# Mutating a minibinder against a Desulfobacteraceae hydrogenase

The target was a hydrogenase from Desulfobacteraceae, or possibly one domain of it.

Target sequence: MKKLLVLGVGNILMQDEGIGIHAINELWKEKENWKDADVDFIDGGTFTQDIFYLFEGYENVLVLDIVRANQAPGSIFALEENQLRKNKKQMLSLHDIDLLDSLGMAQMRGHRPYLKVVGIEPATIDWGTELTPPLAAVLPDYLRIVRRHIHDLLGSSGTV

Starting minibinder sequence: SHELFAREFDLRVVERRKAQLEAALELLKASPEDNKEKIKSTEENIEFLELKIKAIKKEIEELQ

The two are predicted to dock like this:
């Protein structure tokens, strides 16, 4: 069982809805820097029946996606599972809602990772393969915050 | 092994994204003067995914 899965979620064809995919791909480019860490960087895609099997191999899952918190575009949020479940229809993409359902299936099988989302407020979601200028401008800050959460999750066993 | 499963999962997703971008690129090329920047961006994304696919396939071979 590995310590951490970093999972990018979203739609790369819909501008800012692709932020999780752009972020996971940037992290993948630096994966040599993480070679000694107990972490995987995986593109979560969209609906697959296999995703709950993926979760069974990890203690922690960090999801990268948009989050709608009614804040300025580019605002960044770290959300725990209980906050996500209370506000899922308001704050989460459809992909993240399906992800929470898949965690329920993994829990029924006796293996449930700890879940965190580091999300970012979108500016525009429309047809396009690039982030909007506001999100492109803050992507470096988003990745810096994501890397901090990765280090925290790798350093924490929850019971150290 | 779960590690092999995880790499095969990642490969399937990335291959599907590449196919989606290739289909989008075909549509964009129907009006190339209107879509010049989108075509370039989409081509760059496809090239990156090709590198990623090759790397994941190598990891899968090494696990077998």
């Amino acid at each position: 069982m590995k310590k951490l899965l970093v999972l990018g979620v979203g739609n790369i064809l819909m501008q800012d809805e692709g932020i999780g995919i752009h972020a996971i791909n940037e992290l993948w480019k630096e994966k040599e820097n993480w070679k000694d860490a107990d972490v995987d960087f995986i593109d979560g895609g969209t609906f697959t029946q296999d995703i709950f099997y993926l979760f069974e191999g990890y203690e922690n899952v960090l999801v990268l996606d948009i989050v709608r918190a009614n804040q300025a575009p580019g605002s960044i949020f770290a959300l725990e599972e209980n906050q996500l479940r209370k506000n899922k229809k308001q704050m989460l993409s459809l992909h993240d809602i399906d992800l929470l359902d898949s965690l329920g299936m993994a829990q029924m099988r006796g293996h449930r990772p700890y879940l965190k989302v580091v999300g970012i407020e979108p500016a525009t979601i429309d047809w396009g393969t690039e982030l909007t200028p506001p999100l492109a401008a803050v992507l470096p800050d988003y990745l810096r915050i994501v890397r901090r959460h990765i280090h925290d999750l790798l350093g924490s066993s929850g019971t150290v | 092994s779960h590690e092999l499963f995880a790499r095969e999962f990642d490969l399937r997703v990335v291959e599907r994204r590449k196919a989606q971008l290739e289909a989008a690129l075909e549509l964009l090329k129907a009006s190339p003067e209107d879509n010049k920047e989108k075509i370039k961006s989409t081509e760059e994304n496809i090239e990156f995914l090709e590198l990623k696919i090759k790397a994941i396939k190598k990891e899968i071979e090494e696990l077998q």

Nothing was measured in a lab: both the structures and the effect of each mutation were computed predictions.

1. The first variant examined p.Lys38Arg, in the binder's second helix. Predicted binding to the target was greatly diminished. The lysine had only grazed target Trp127 and Thr129, and the arginine just brushed target Trp127 and Glu130. Elsewhere, binder His2 lost its hydrogen bonds to the backbone of target Leu54 and Gly57, and binder Leu21 left target Ile12, although binder Gln20 gained contact with target Leu13. Those losses may have mattered, but the local contacts did not explain so large a drop. The starting design remained the template, the best design so far and the base for the next mutation.

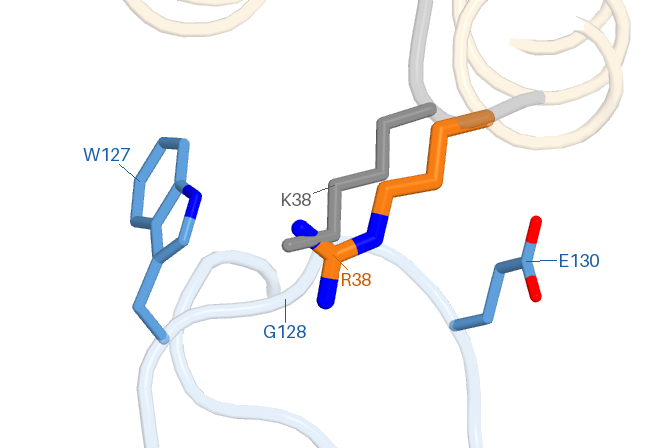
Close-up of p.Lys38Arg, with the old side chain in gray, the new one in orange, and target Trp127, Gly128 and Glu130 in blue. Only one of the repeated predictions is pictured each time, with dashes for its possible hydrogen bonds; a bond that most other predictions lack is treated as absent in the text.

2. Under p.Arg7Gln, in the first helix, the modelled interface became neither stronger nor weaker. The arginine had formed a salt bridge with target Asp40 while lying close to the positively charged target Lys2. Glutamine made no lasting contact, and binder Phe9 also lost its packing against target Asp50. Removing an attraction and a repulsion together may have left the balance about even. The template was unchanged.

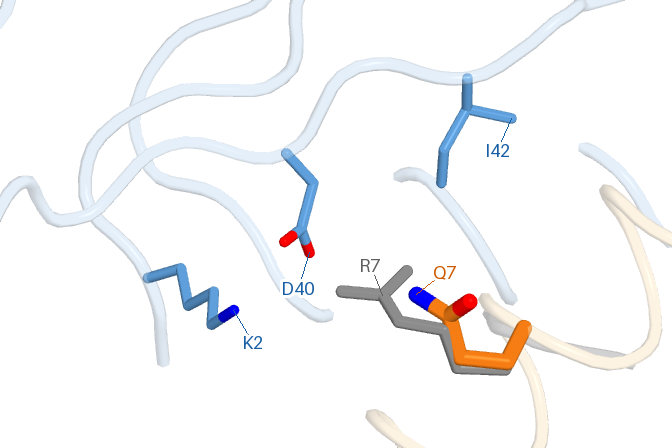
The p.Arg7Gln site, with target Lys2, Asp40 and Ile42.

3. Carrying p.Arg16Lys, also in the first helix, the binder formed a predicted interaction that roughly matched the template's. The arginine had no consistent partner on the target, and the lysine only skimmed target Thr46. Exchanging one positive side chain for another probably mattered little at a position so loosely engaged. The mutation was not kept.

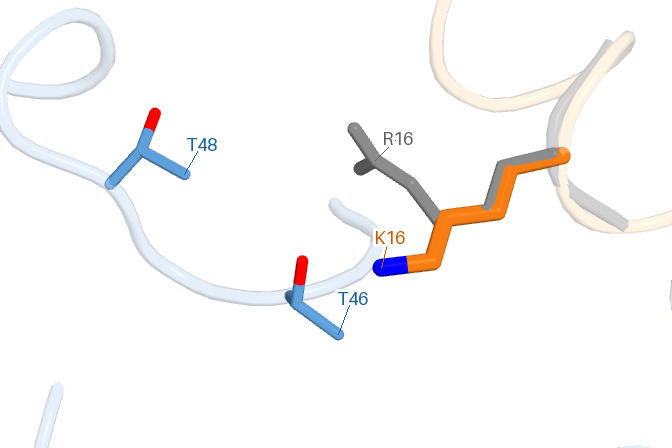
The p.Arg16Lys site, with target Thr46 and Thr48.

4. In this variant, p.Arg17Lys in the first helix was predicted to render the binder less sticky toward the target. The arginine had rested against target Ile21 and formed a salt bridge with target Asp43. Lysine preserved both interactions and added contact with target Ile12, so the contacts did not account for the decline. Keeping the charge and its partner was not enough to keep the predicted binding, and the template stayed as it was.

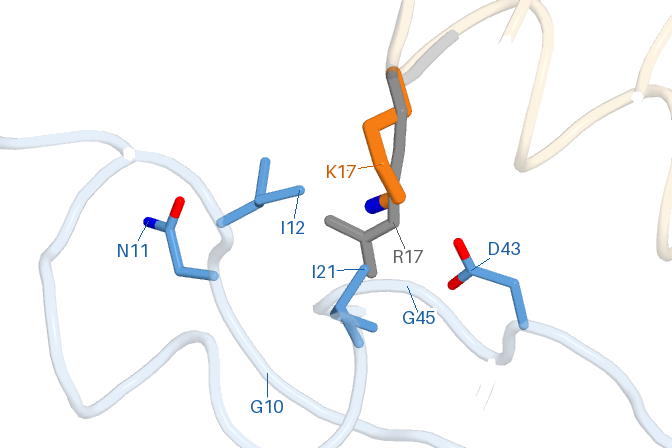
Close-up of p.Arg17Lys among target residues including Ile12, Ile21 and Asp43.

5. Next came p.Phe48Tyr, in the second helix. Computed binding was sharply diminished. The phenylalanine had lain against target Asn25, Trp28 and Lys29, on one face of a target helix. Tyrosine retained all three contacts and added a hydrogen bond to the backbone of target Asn25, while binder Leu21 lost touch with target Ile12. One possible reading is that the site suited a plain nonpolar ring, and that fitting in a hydroxyl group and stripping away its water cost more than the new bond returned. The template kept its phenylalanine.

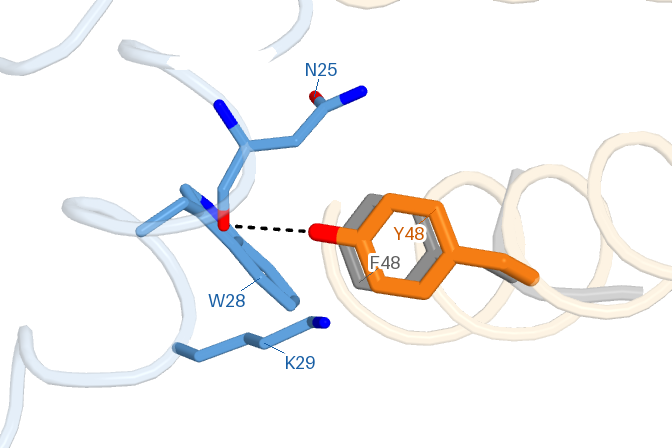
Close-up of p.Phe48Tyr beside target Asn25, Trp28 and Lys29.

6. Under p.Phe9Ile, in the first helix, the predicted interface became weaker. The phenylalanine had reached across target Ile42, Gly44, Asp50, Ile51 and Leu54, whereas isoleucine held no stable contact. The losses spread, too: binder His2 gave up a hydrogen bond to the backbone of target Tyr53, binder Phe5 left target Leu54, and binder Leu21 left target Ile12. Isoleucine is shorter and branches close to the backbone, and that shape may have unsettled how the rest of the helix sat on the target. The mutation was dropped.

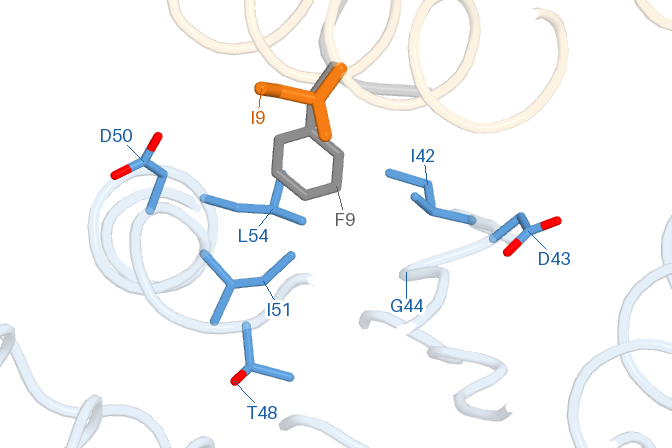
Close-up of p.Phe9Ile among target residues including Ile42, Gly44, Asp50, Ile51 and Leu54.

7. Carrying p.Arg17Tyr, the binder formed a modelled interaction weaker than the template's. The arginine's salt bridge with target Asp43 gave way to a ring lying against target Ile12, Ile21, Asp43 and Gly45, with a hydrogen bond to the backbone of target Gly10. Binder Gln20 reached target Leu13, but binder Leu21 lost target Ile12, and binder Thr42 lost its hydrogen bond to target Thr129. The bulky ring may have won its own contacts at the expense of others. The starting design was still the template.

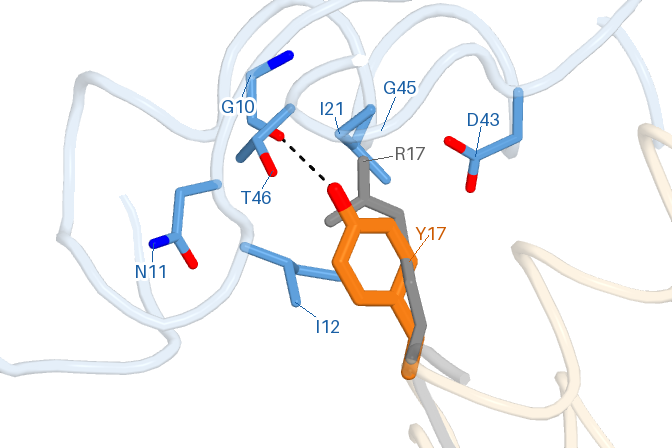
The p.Arg17Tyr site, with target residues including Gly10, Ile12, Ile21, Asp43 and Gly45.

8. At the same position, p.Arg17Asp was predicted to render the binder stickier toward the target. Aspartate gave up the salt bridge and the contact with target Ile21, settling against target Ile12 with its negative charge close to that of target Asp43. Charge alone would argue against this exchange. However, binder Gln20 now met target Leu13, and binder Leu21 gained target Thr129 while keeping target Ile12. Aspartate is much shorter than arginine, lysine or tyrosine, so it may have let this stretch of helix fit more snugly. This variant became the template.

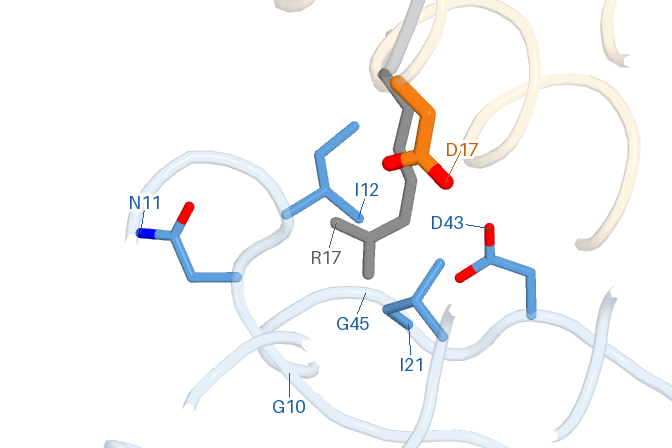
Close-up of p.Arg17Asp among target residues including Ile12, Ile21 and Asp43.

9. On the new template, p.Phe48Val was examined. Predicted binding was diminished. Valine still touched target Trp28 and Lys29 but no longer reached target Asn25. Further along the second helix, binder Leu51 gained contact with target Trp28, while binder Ala55 lost it and binder Glu59 lost its salt bridge to target Lys31. Taken with the tyrosine result, this suggested that the site favored both the size and the nonpolar character of phenylalanine. The valine was not carried forward.

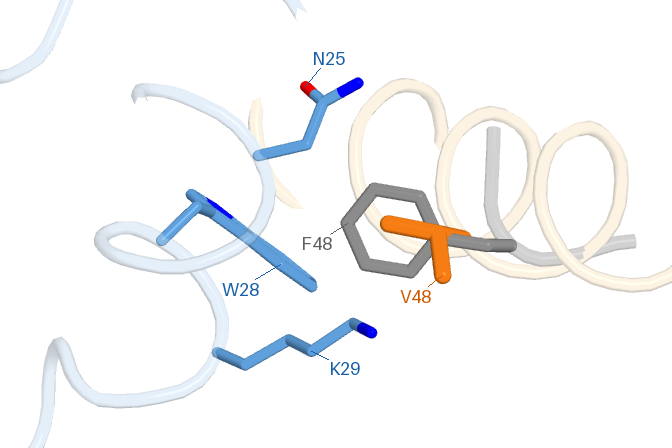
The p.Phe48Val site, with target Asn25, Trp28 and Lys29.

10. Under p.Leu28Tyr, near the end of the first helix, the computed interface became stronger. The leucine had leaned only on target Trp127. Tyrosine kept that contact, extended to target Thr129, and formed hydrogen bonds with both the backbone and the side chain of that threonine. Binder Leu27 also came to rest on target Trp127. This target loop offered an aromatic surface beside polar groups, a combination that plausibly suited a ring tipped with a hydroxyl. The mutation joined p.Arg17Asp in the template.

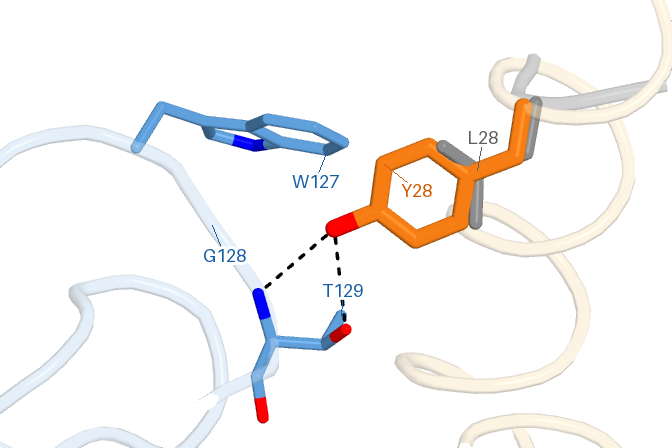
Close-up of p.Leu28Tyr beside target Trp127, Gly128 and Thr129.

11. Carrying p.Arg7Lys, the binder formed a predicted interaction about equal to that of the updated template. Although still positive, lysine neither held the arginine's salt bridge to target Asp40 nor stayed near target Lys2. Binder Phe9 picked up contact with target Gly44. As with glutamine earlier, the result suggested that the charged contacts at this position added little on balance. The template kept its arginine.

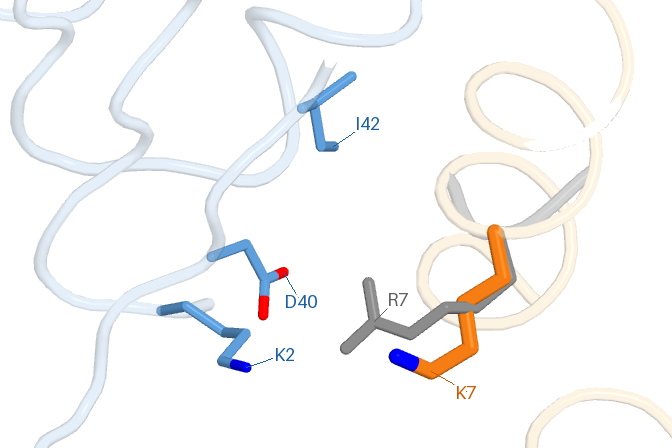
Close-up of p.Arg7Lys with target Lys2, Asp40 and Ile42.

12. In this variant, p.Phe9Leu left the modelled binder about as sticky toward the target as before. The ring had covered target Ile42, Asp50, Ile51 and Leu54, while leucine only brushed target Ile42 and Asp43. The local contacts did not explain why so much packing could be spared. Unlike isoleucine, leucine cost no contacts elsewhere, perhaps because it sits more comfortably in a helix. The two were tried on different templates, however, so shape may not have been the only difference. The template was unchanged.

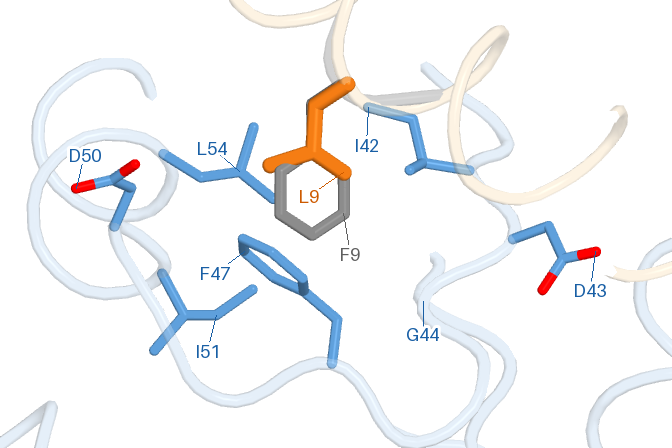
The p.Phe9Leu site, with target residues including Ile42, Asp43, Asp50, Ile51 and Leu54.

13. The next variant examined p.Glu37Val, early in the second helix. Predicted binding was essentially unaffected. Glutamate and valine alike made only glancing contact with target Glu130. Removing a negative charge near another might have been expected to help, but the two glutamates probably interacted too little for it to matter. The mutation was not adopted.

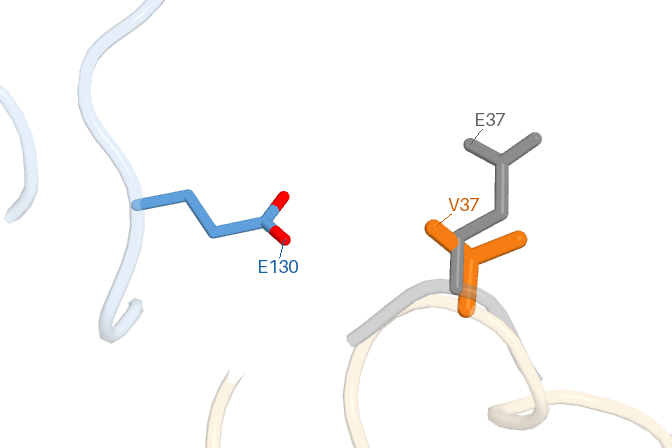
Close-up of p.Glu37Val with target Glu130.

14. Under p.Phe9Tyr, the modelled interface became neither stronger nor weaker. Tyrosine preserved the ring's contacts with target Ile42, Asp50, Ile51 and Leu54 and added a hydrogen bond to target Thr48. That bond may have done no more than replace the ones the hydroxyl would otherwise make with water. The same chemical change had been costly at binder position 48, which showed how much its effect depended on the surroundings. Phenylalanine stayed in the template.

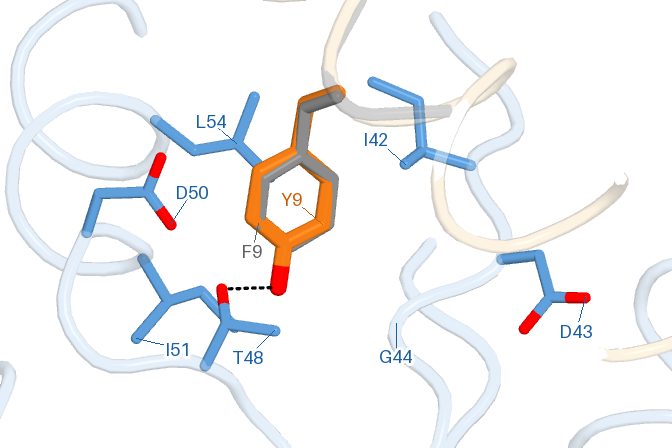
Close-up of p.Phe9Tyr among target residues including Ile42, Thr48, Asp50, Ile51 and Leu54.

15. Carrying p.Phe5Leu, near the start of the first helix, the binder formed a computed interaction on a par with the template's. Leucine lay against target Tyr53 and Leu54 just as phenylalanine had, and binder Arg16 gained a hydrogen bond to target Thr46. A nonpolar side chain seemed sufficient for this patch, with or without a ring. The template again stayed as it was.

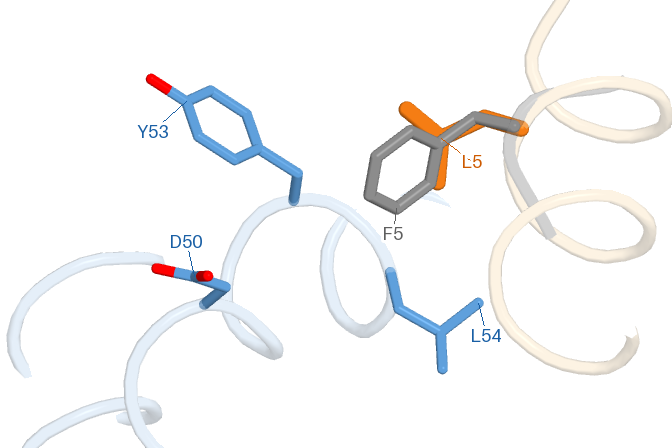
The p.Phe5Leu site, with target Asp50, Tyr53 and Leu54.

16. In this variant, p.Lys52Asp in the second helix was predicted to render the binder far less sticky toward the target. The lysine had stretched along target Trp28 and donated a hydrogen bond to target Asn25. Aspartate still touched the tryptophan and formed a hydrogen bond with it, but lost the bond to the asparagine. Binder Phe9 gained contact with target Gly44. A long side chain with a positive tip probably suited the aromatic ring and its polar neighbor much better than a short, negative one did. The mutation was dropped.

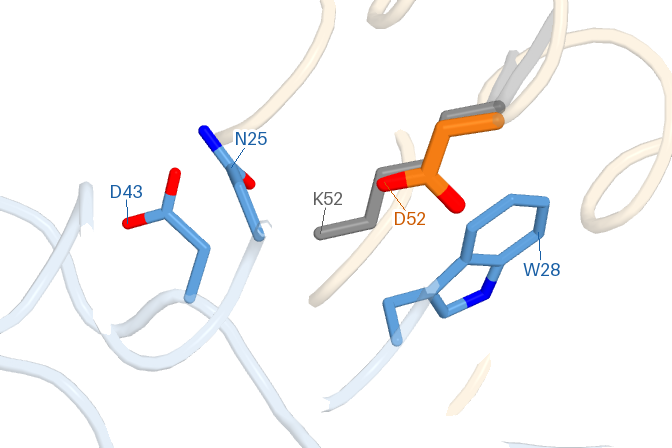
Close-up of p.Lys52Asp with target Asn25, Trp28 and Asp43.

The best design overall carried p.Arg17Asp and p.Leu28Tyr. Its predicted binding was far better than that of the starting design, and its interface was modelled with confidence.

Final sequence: SHELFAREFDLRVVERDKAQLEAALELYKASPEDNKEKIKSTEENIEFLELKIKAIKKEIEELQ

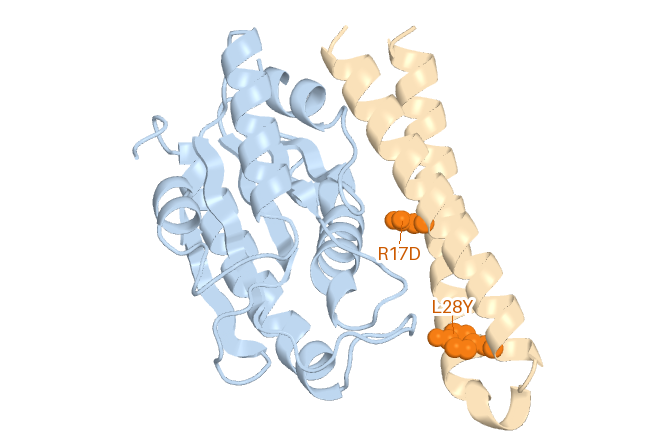
The whole final complex, with the target in pale blue, the binder in pale orange, and the side chains from p.Arg17Asp and p.Leu28Tyr as orange spheres.

For this target, the predictions favored a binder whose second helix met target Asn25, Trp28 and Lys29 with a nonpolar ring at position 48 and a long, positive hydrogen bond donor at position 52. On the binder's first helix, they favored a short aspartate at position 17 beside target Ile12, despite the neighboring negative charge, and a tyrosine at position 28 that both packed against and hydrogen bonded to the target loop from Trp127 to Thr129.

The target patch around Ile42, Tyr53 and Leu54 was more forgiving, accepting phenylalanine or leucine at binder position 5 and phenylalanine, tyrosine or leucine at position 9. Binder positions 7, 16 and 37 tolerated the changes tried. Binder His2, Asp10, Arg12, Ser41, Thr42 and Glu59 supplied polar contacts but were never mutated, so their worth remained untested.

On the binder, the predictions argued most strongly against arginine at position 38, tyrosine at 48 and aspartate at 52, and also against isoleucine at 9, lysine or tyrosine at 17 and valine at 48. Both mutations they favored added packing at neighboring binder positions without costing contacts elsewhere, while an extra hydrogen bond or a conserved charge alone was no guarantee of a better design.